Side-chain swaps in a minibinder against a Methylobacterium NYN domain protein

The target, from an NYN domain-containing protein of an unclassified Methylobacterium: MSSTSPFGIHGDEKVAIFIDGAGVYSAAAALGFAVDFGALLAQFEGLCRFTSARYYISVSQDTEYNSLQPLIDWTSFNGYCVTRKTPKEYIGADGKKRLKGNVAVEMTIDMIRAAERCDHLVLFSGDGDFTAAVQEAQRRGARVTAVSTIASSPAIASDELRRAVDRFVDLNSLKGVLALPPKPSRQILTRAVA

The starting design, an 89-residue minibinder: MSEEERQRRMEFEYMFQFMRQEFMLMGLDYDKYRENTDIDNEELYDLFEELADLLFDFLEAMKKGDPKKAEDTYDDFQEKYEKFKKLIQ

Modelled complex:
């Protein structure tokens, strides 16, 4: 008996995966769990013609002197292609310093290219900025599944993106297969006693 | 490879994945903190550097097969991460 994929993948589909790193960490944290990125990739191995997993990272702490290189190295060695972007600071309309540097442009380009070669794209993001990329991938014949959450307070996934995709999967429903086990508390107790 | 060695490697992969998530969440929390305040962040910046170095040290300990070093590095990371969380509240 074939098992049902939570992502709506059919067994002979060529599949590409696109991960908004900051978005996934934020969504999982809002839901109270840590994502096992090894387990995430394993959900696709053996279930489809898995072609690529691309991981996108943009955080202000990625500077020359406190690089995210250790995180990028681990991700690359564990089956992900990594795209890295440094956010830019700007002054918002309210006069506050803000950061602009989402990975939507880079992911959009990659998704559109992948739609020419893949039957199904899996997008780990809830950002409405991907709506145009989803629609263009669909026009090119790919199905798109988005993974994010509306179970958090406030909801992270945009309604616009949810309406555009072929399938929306709430990350909350994936906790049983994607969550790391509980963090060991023994080490915290040991330090407190010393 | 033995079953015990395989289990140990899996446990170290867990440790690293927790540190990855914590480091990423720290970065996101720091960006929010900067948007809401303009307080001197030298202590927080120093913690970022220390935590980044500990991530590197953990990976090097795993590559060298030094489980004691990896465990000590993980413990130090958790202590400094807790300090960071207290400072940004």
């Amino acid at each position: 008996m074939s098992s049902t994929s939570p992502f709506g993948i059919h067994g002979d589909e060529k599949v590409a995966i696109f991960i908004d790193g900051a978005g996934v960490y934020s969504a999982a944290a809002a839901l109270g769990f840590a994502v096992d990125f090894g387990a995430l990739l394993a959900q696709f191995e053996g279930l489809c013609r898995f072609t690529s997993a691309r991981y996108y990272i943009s955080v202000s702490q990625d500077t020359e002197y406190n690089s995210l290189q250790p995180l990028i190295d681990w991700t690359s060695f564990n089956g992900y292609c990594v795209t890295r972007k440094t956010p830019k600071e700007y002054i918002g309309a309210d006069g506050k310093k803000r950061l602009k540097g989402n990975v939507a442009v880079e992911m959009t380009i990659d998704m559109i290219r992948a739609a020419e070669r893949c039957d199904h794209l899996v997008l780990f993001s809830g950002d409405g900025d991907f709506t145009a990329a989803v629609q263009e991938a669909q026009r090119r014949g790919a199905r798109v599944t988005a993974v994010s959450t509306i179970a958090s307070s406030p909801a992270i996934a945009s309604d616009e993106l949810r309406r555009a995709v072929d399938r929306f999967v709430d990350l909350n429903s994936l906790k049983g297969v994607l969550a790391l086990p509980p963090k060991p508390s023994r080490q915290i107790l040991t330090r407190a006693v010393a | 490879m033995s079953e015990e060695e395989r289990q140990r490697r899996m446990e170290f992969e867990y440790m690293f994945q927790f540190m990855r998530q914590e480091f990423m969440l720290m970065g996101l929390d720091y960006d929010k903190y900067r948007e809401n305040t303009d307080i001197d962040n030298e202590e927080l910046y120093d913690l970022f550097e220390e935590l980044a170095d500990l991530l590197f040290d953990f990976l090097e300990a795993m590559k060298k097969g030094d489980p004691k070093k990896a465990e000590d590095t993980y413990d130090d990371f958790q202590e400094k991460y807790e300090k960071f969380k207290k400072l940004i509240q």

The binder works mainly through the first of its three helices. This helix lies across a largely hydrophobic patch formed by the target's Tyr25, Leu68, Leu71 and Trp74, and meets target loops around Asp36 and Leu180. The second helix rests against target Pro70. All structures and outcomes here come from a structural model, so they are plausible predictions that no experiment has checked.

The first variant combines Q17A and Y30R, both in helix 1, and is a poorer predicted binder than the start. Binder Gln17 hydrogen bonds to the target's Asp36 and the backbone of Phe37 while lying against Trp74 and Leu180, whereas binder Tyr30 only grazes target Gln61. The variant cannot be placed reliably on the target. Losing the glutamine is the likelier cause, though the swaps are not tested apart.

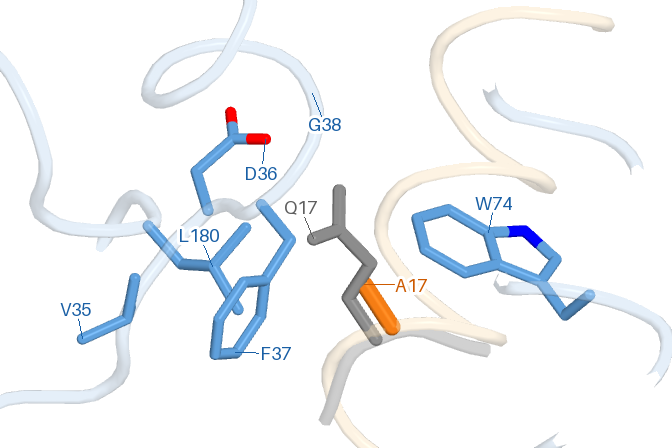
Q17A laid onto the starting pose near target Asp36, Phe37 and Trp74, with the old side chain gray, the new one orange and target residues blue. Here and below, any dashes link polar atoms that lie close in one sampled model; the discussion ignores those that don't recur across predictions.

With E71L and Q78E in helix 3, the modelled interface improves, and this variant becomes the current lead. Binder Glu71 has no stable partner, but leucine there reaches target Leu189. At position 78, a hydrogen bond to target Lys183 becomes a salt bridge. The binder's Met15 and Pro67 also pick up the target's Leu189 and Val193, respectively. Either the added hydrophobic cover or the charge pairing could account for the gain.

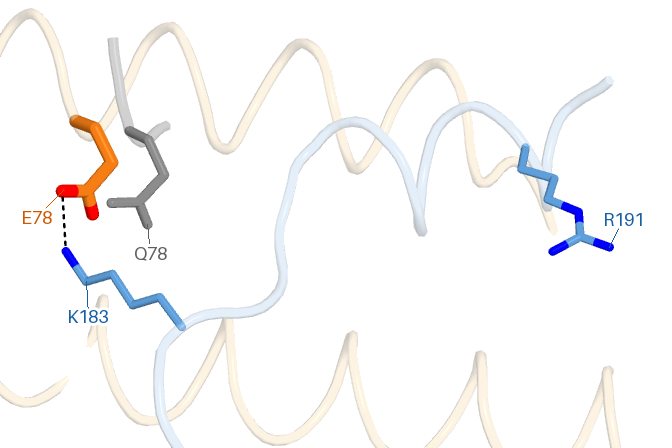
Q78E with the target's Lys183 and Arg191.

Next come Q21E and E78R, which together score far below the current lead. Binder Gln21 sits against the target's Tyr25 and Ala34, and binder Glu78 pairs with target Lys183; after the swaps, the model finds no dependable binding position. Both changes are suspect, since one puts a charge in a snug, mostly nonpolar spot and the other sets a positive side chain beside a lysine.

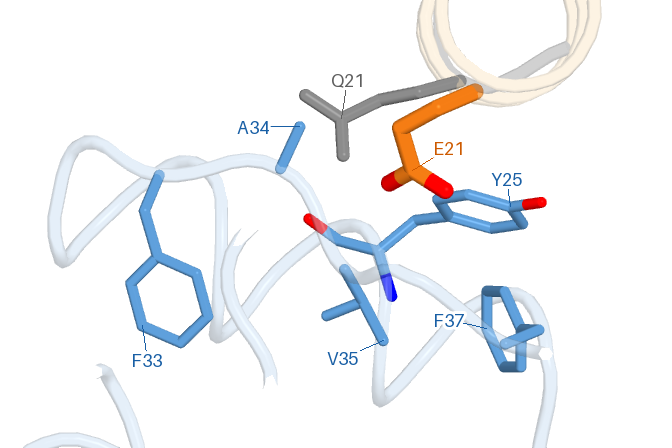
Q21E overlaid on the lead's pose, among target Tyr25, Ala34 and Val35.

Swapping in F18R and R20A along helix 1 gives a better predicted binder, and both are carried forward. Binder Phe18 lies along the target loop from Leu180 to Lys183, where arginine keeps the Leu180 contact and adds a hydrogen bond to the Pro181 backbone. Binder Ala20 gives up arginine's hydrogen bonds to target Tyr25 and Thr75, retaining only contact with target Leu71. The salt bridge from binder Glu22 to target Lys183 also goes. A design can evidently shed polar contacts and still advance, perhaps because a bulky charge is costly to bury in this hydrophobic patch.

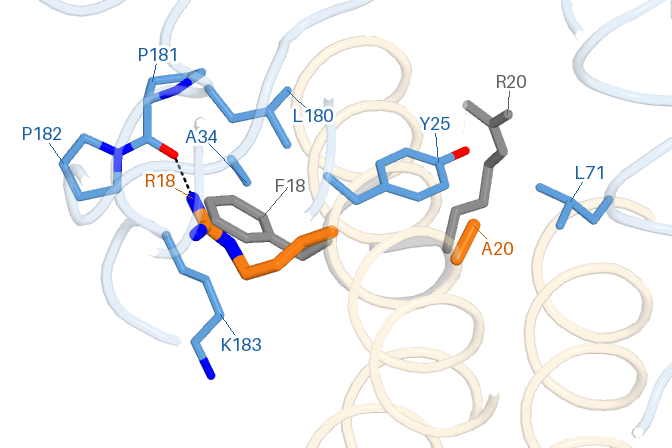
F18R and R20A with target Tyr25, Leu71 and the loop from Leu180 to Lys183.

A variant with R34W in helix 1 and A52L in helix 2 scores level with the current lead and is not kept. Binder Arg34 forms a salt bridge with target Glu89 but sits near the like charge of target Lys97. Tryptophan instead spreads over the target's Glu89, Lys97, Arg98 and Leu99, while binder Leu52 adds target Asn66. More touching surface brings no evident net benefit here.

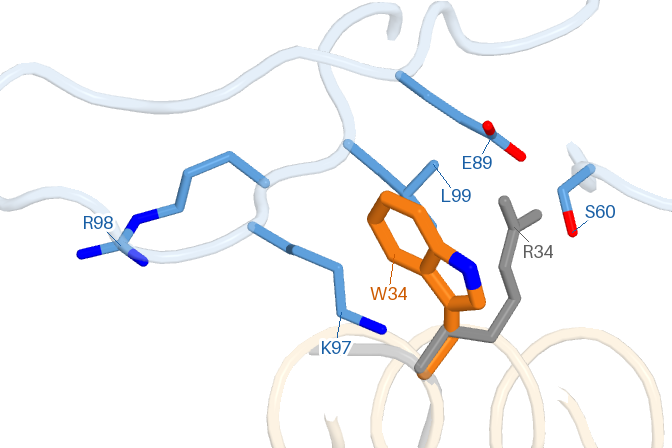
R34W beside target Glu89, Lys97, Arg98 and Leu99.

Under the triple swap R18I, D31E and L71D, the modelled interface deteriorates. Binder Ile18 cannot make arginine's hydrogen bond to target Pro181, and the longer Glu31 loses aspartate's bond to target Ser60. Binder Asp71 gains a salt bridge with target Arg186 but no longer covers target Leu189. Any of these losses may matter, and the new charge pair does not make up for them.

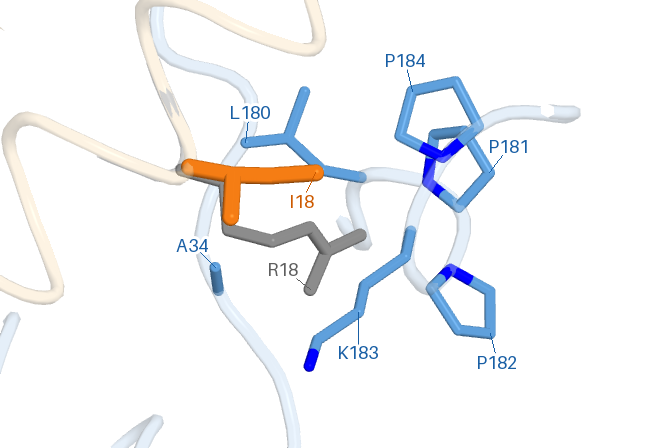
R18I next to the target loop from Leu180 to Pro184.

Q17F, tried alone, yields a far poorer predicted binder, with no trustworthy placement on the target. Phenylalanine might seem a good neighbour for target Trp74 and Leu180, but it cannot replace glutamine's hydrogen bonds to target Asp36 and Phe37. Together with the earlier alanine variant, this suggests that the position depends on a well-placed polar group.

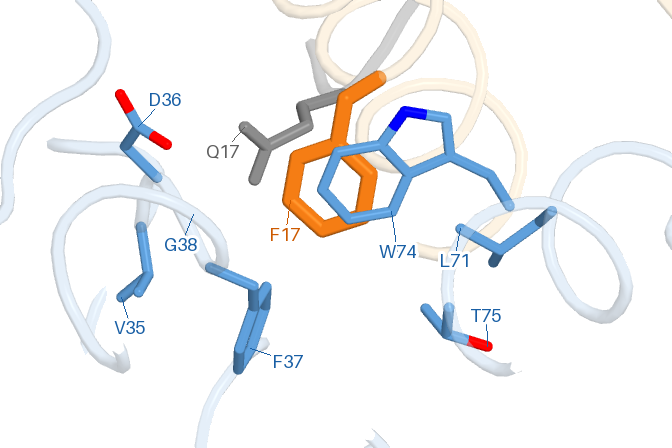
Q17F amid target Asp36, Phe37, Leu71 and Trp74.

The single swap L59Y in helix 2 scores above the current lead and replaces it. Binder Leu59 touches only target Pro70, while tyrosine extends across the target's Pro70, Asp73 and Trp74. The ring probably suits this spot because it offers a broad face to the proline and tryptophan, with a hydroxyl that tolerates the polar edge by the aspartate.

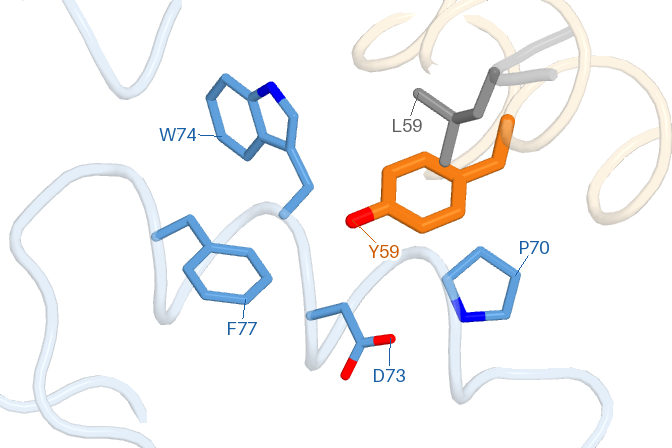
L59Y with target Pro70, Asp73, Trp74 and Phe77.

E82D in helix 3 leaves predicted binding about the same, and the lead stands. Neither side chain holds a lasting contact with the target, and the swap preserves the charge, so there is little for the interface to respond to.

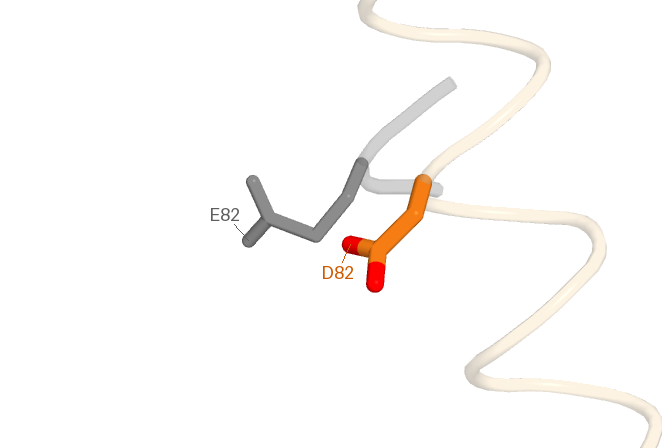
E82D, with no target residue near enough to be drawn.

Pairing Y14D with R18Q in helix 1 also scores on a par with the lead and is set aside. Binder Asp14 keeps tyrosine's contacts with target Leu180 and Pro181, but brings a negative charge close to target Asp36. Binder Gln18 trades the backbone hydrogen bond for contact with target Lys183, which also regains its salt bridge to binder Glu22. The gains and losses may cancel.

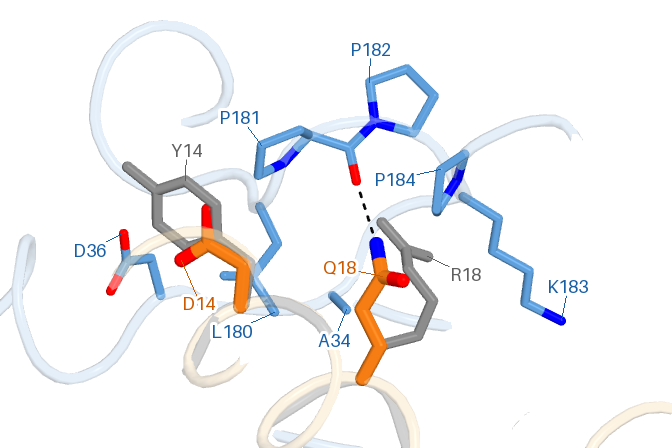
Y14D and R18Q near target Asp36, Leu180, Pro181 and Lys183.

M24V, K64E and E82D, one in each helix, produce a better predicted binder, and all three enter the current lead. Like methionine, binder Val24 nestles against the target's Tyr25, Ile57 and Leu68, but it exchanges target Leu71 for Ala22. Neighbouring binder Leu25 shifts from target Ala29 to Ser26. Positions 64 and 82 have no regular target partner before or after. A neater fit of the compact valine is therefore a reasonable inference, although the charge reversal at 64 could contribute.

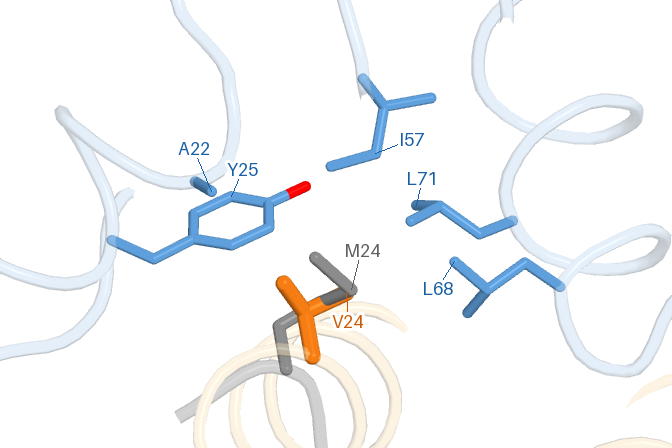
M24V among target Ala22, Tyr25, Ile57, Leu68 and Leu71.

With F56N in helix 2 and E79K in helix 3, the modelled interface holds steady, and neither swap is adopted. Binder Asn56 rests on target Pro70 as phenylalanine does, and position 79 has no settled contact with either charge. An aromatic ring appears dispensable at 56.

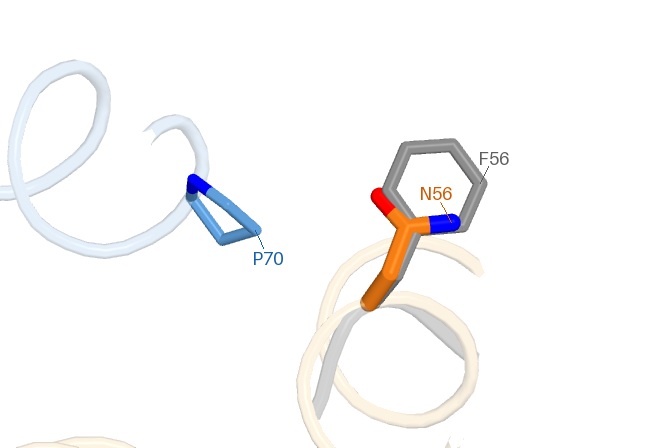
F56N beside target Pro70.

M62E in helix 2 scores below the current lead. Binder Met62 only brushes target Trp74, and glutamate makes no stable contact, while the binder's Glu11 and Met15 rearrange along the target's C-terminal stretch. These small changes do not clearly explain the result. Possibly the methionine supports the binder's own packing in a way a charged residue cannot.

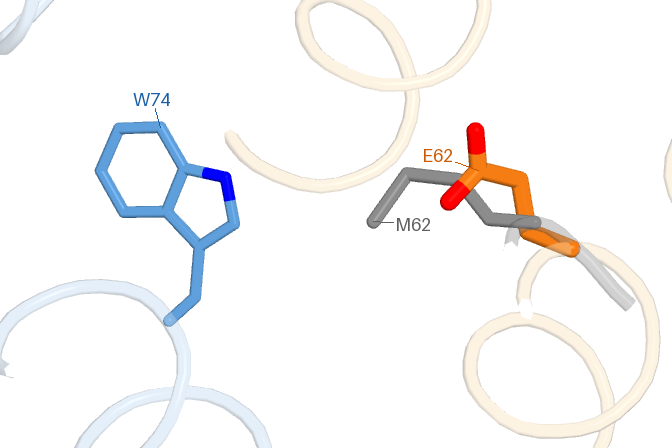
M62E beside target Trp74.

F23Q in helix 1 is neither a better nor a poorer predicted binder, so phenylalanine stays. Binder Phe23 lies against the target's Ser67 and Leu68, and glutamine keeps the leucine contact. Its methylene groups may supply all the packing this position needs.

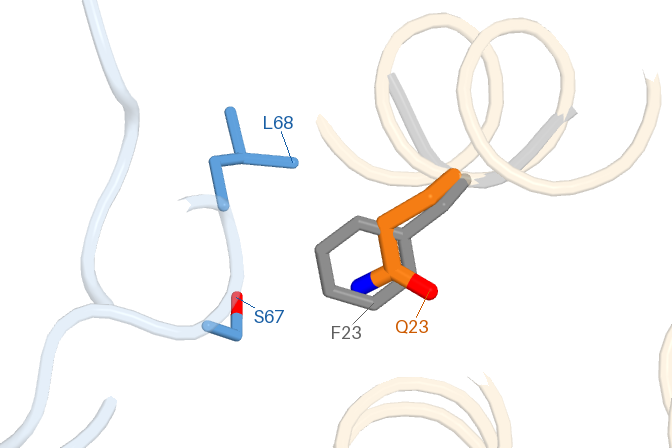
F23Q with target Ser67 and Leu68.

A52G in helix 2 scores about even with the lead, which is again retained. Alanine and glycine both just skim target Ser67. Since the earlier variant with leucine here is also neutral, side-chain size at 52 seems to matter little.

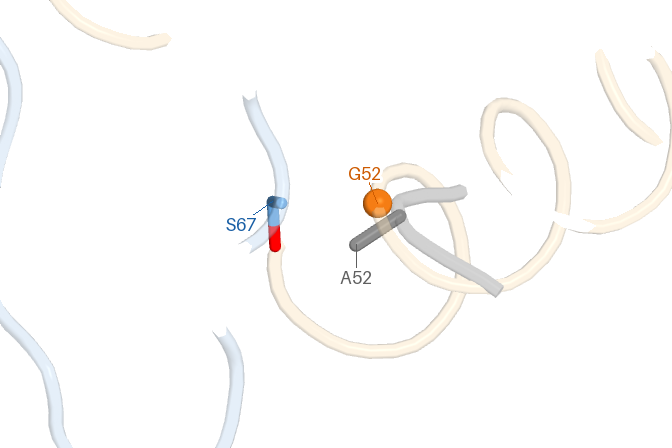
A52G next to target Ser67.

Combining R18K with F56N makes no real difference to predicted binding, and the lead is unchanged. Binder Lys18 touches target Pro184 in place of arginine's hydrogen bond to target Pro181 and contact with Pro182. Binder Asn56 again meets target Pro70. As in the glutamine variant, the backbone bond from position 18 looks replaceable.

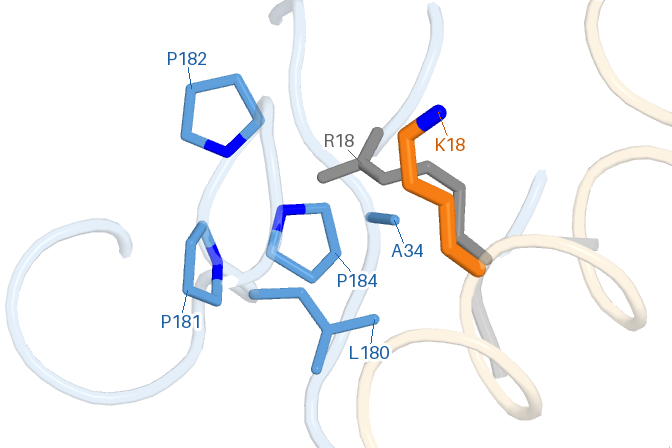
R18K near target Leu180, Pro181, Pro182 and Pro184.

With A20P and Y59N, the modelled interface deteriorates sharply. Binder Pro20 still touches target Leu71, but proline lacks the backbone amide hydrogen that a helix relies on and may distort helix 1. Binder Asn59 keeps target Pro70 and gains a hydrogen bond to the backbone of target Ser67, yet loses the target's Asp73 and Trp74. Either swap, or both, could drive the drop.

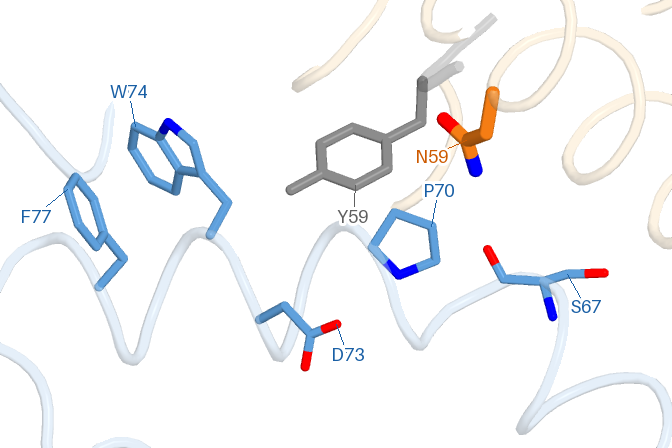
Y59N with target Ser67, Pro70, Asp73 and Trp74.

The best design overall is thus the lead carrying F18R, R20A, M24V, L59Y, K64E, E71L, Q78E and E82D. It is a far better predicted binder than the start, and its interface is modelled with confidence.

Its sequence: MSEEERQRRMEFEYMFQRMAQEFVLMGLDYDKYRENTDIDNEELYDLFEELADLLFDFYEAMKEGDPKKALDTYDDFEEKYDKFKKLIQ

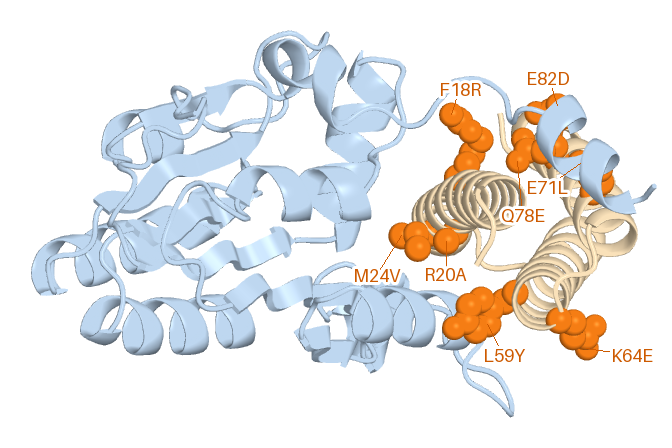
The whole final complex, with the target pale blue, the binder pale orange and side chains that differ from the start as orange spheres.

Against this target, the predictions favor an unbroken first helix anchored by neutral amides. Binder Gln17 hydrogen bonds to target Asp36 and the Phe37 backbone, and binder Gln21 to the backbone of target Val35, with the evidence strongest for Gln17. Beside them, compact nonpolar side chains, the binder's Ala20 and Val24, appear to suit the patch around target Tyr25 and Leu71, though both arrive alongside other swaps.

The clearest single gain is tyrosine at binder position 59, spanning target Pro70, Asp73 and Trp74. The predictions also lean toward hydrophobic cover for target Leu189, supplied by the binder's Leu71 together with Phe12, Met15 and Pro67. Binder position 18 accepts several long polar side chains, and positions 23, 34, 52, 56 and 82 tolerate the swaps tried.

The predictions argue against replacing binder Gln17 with a nonpolar residue or Met62 with an acidic one. On the less direct evidence of combined swaps, they also discourage proline at 20, a negative charge at 21 or 71, glutamate in place of aspartate at 31, a short polar residue at 59 and arginine at 78.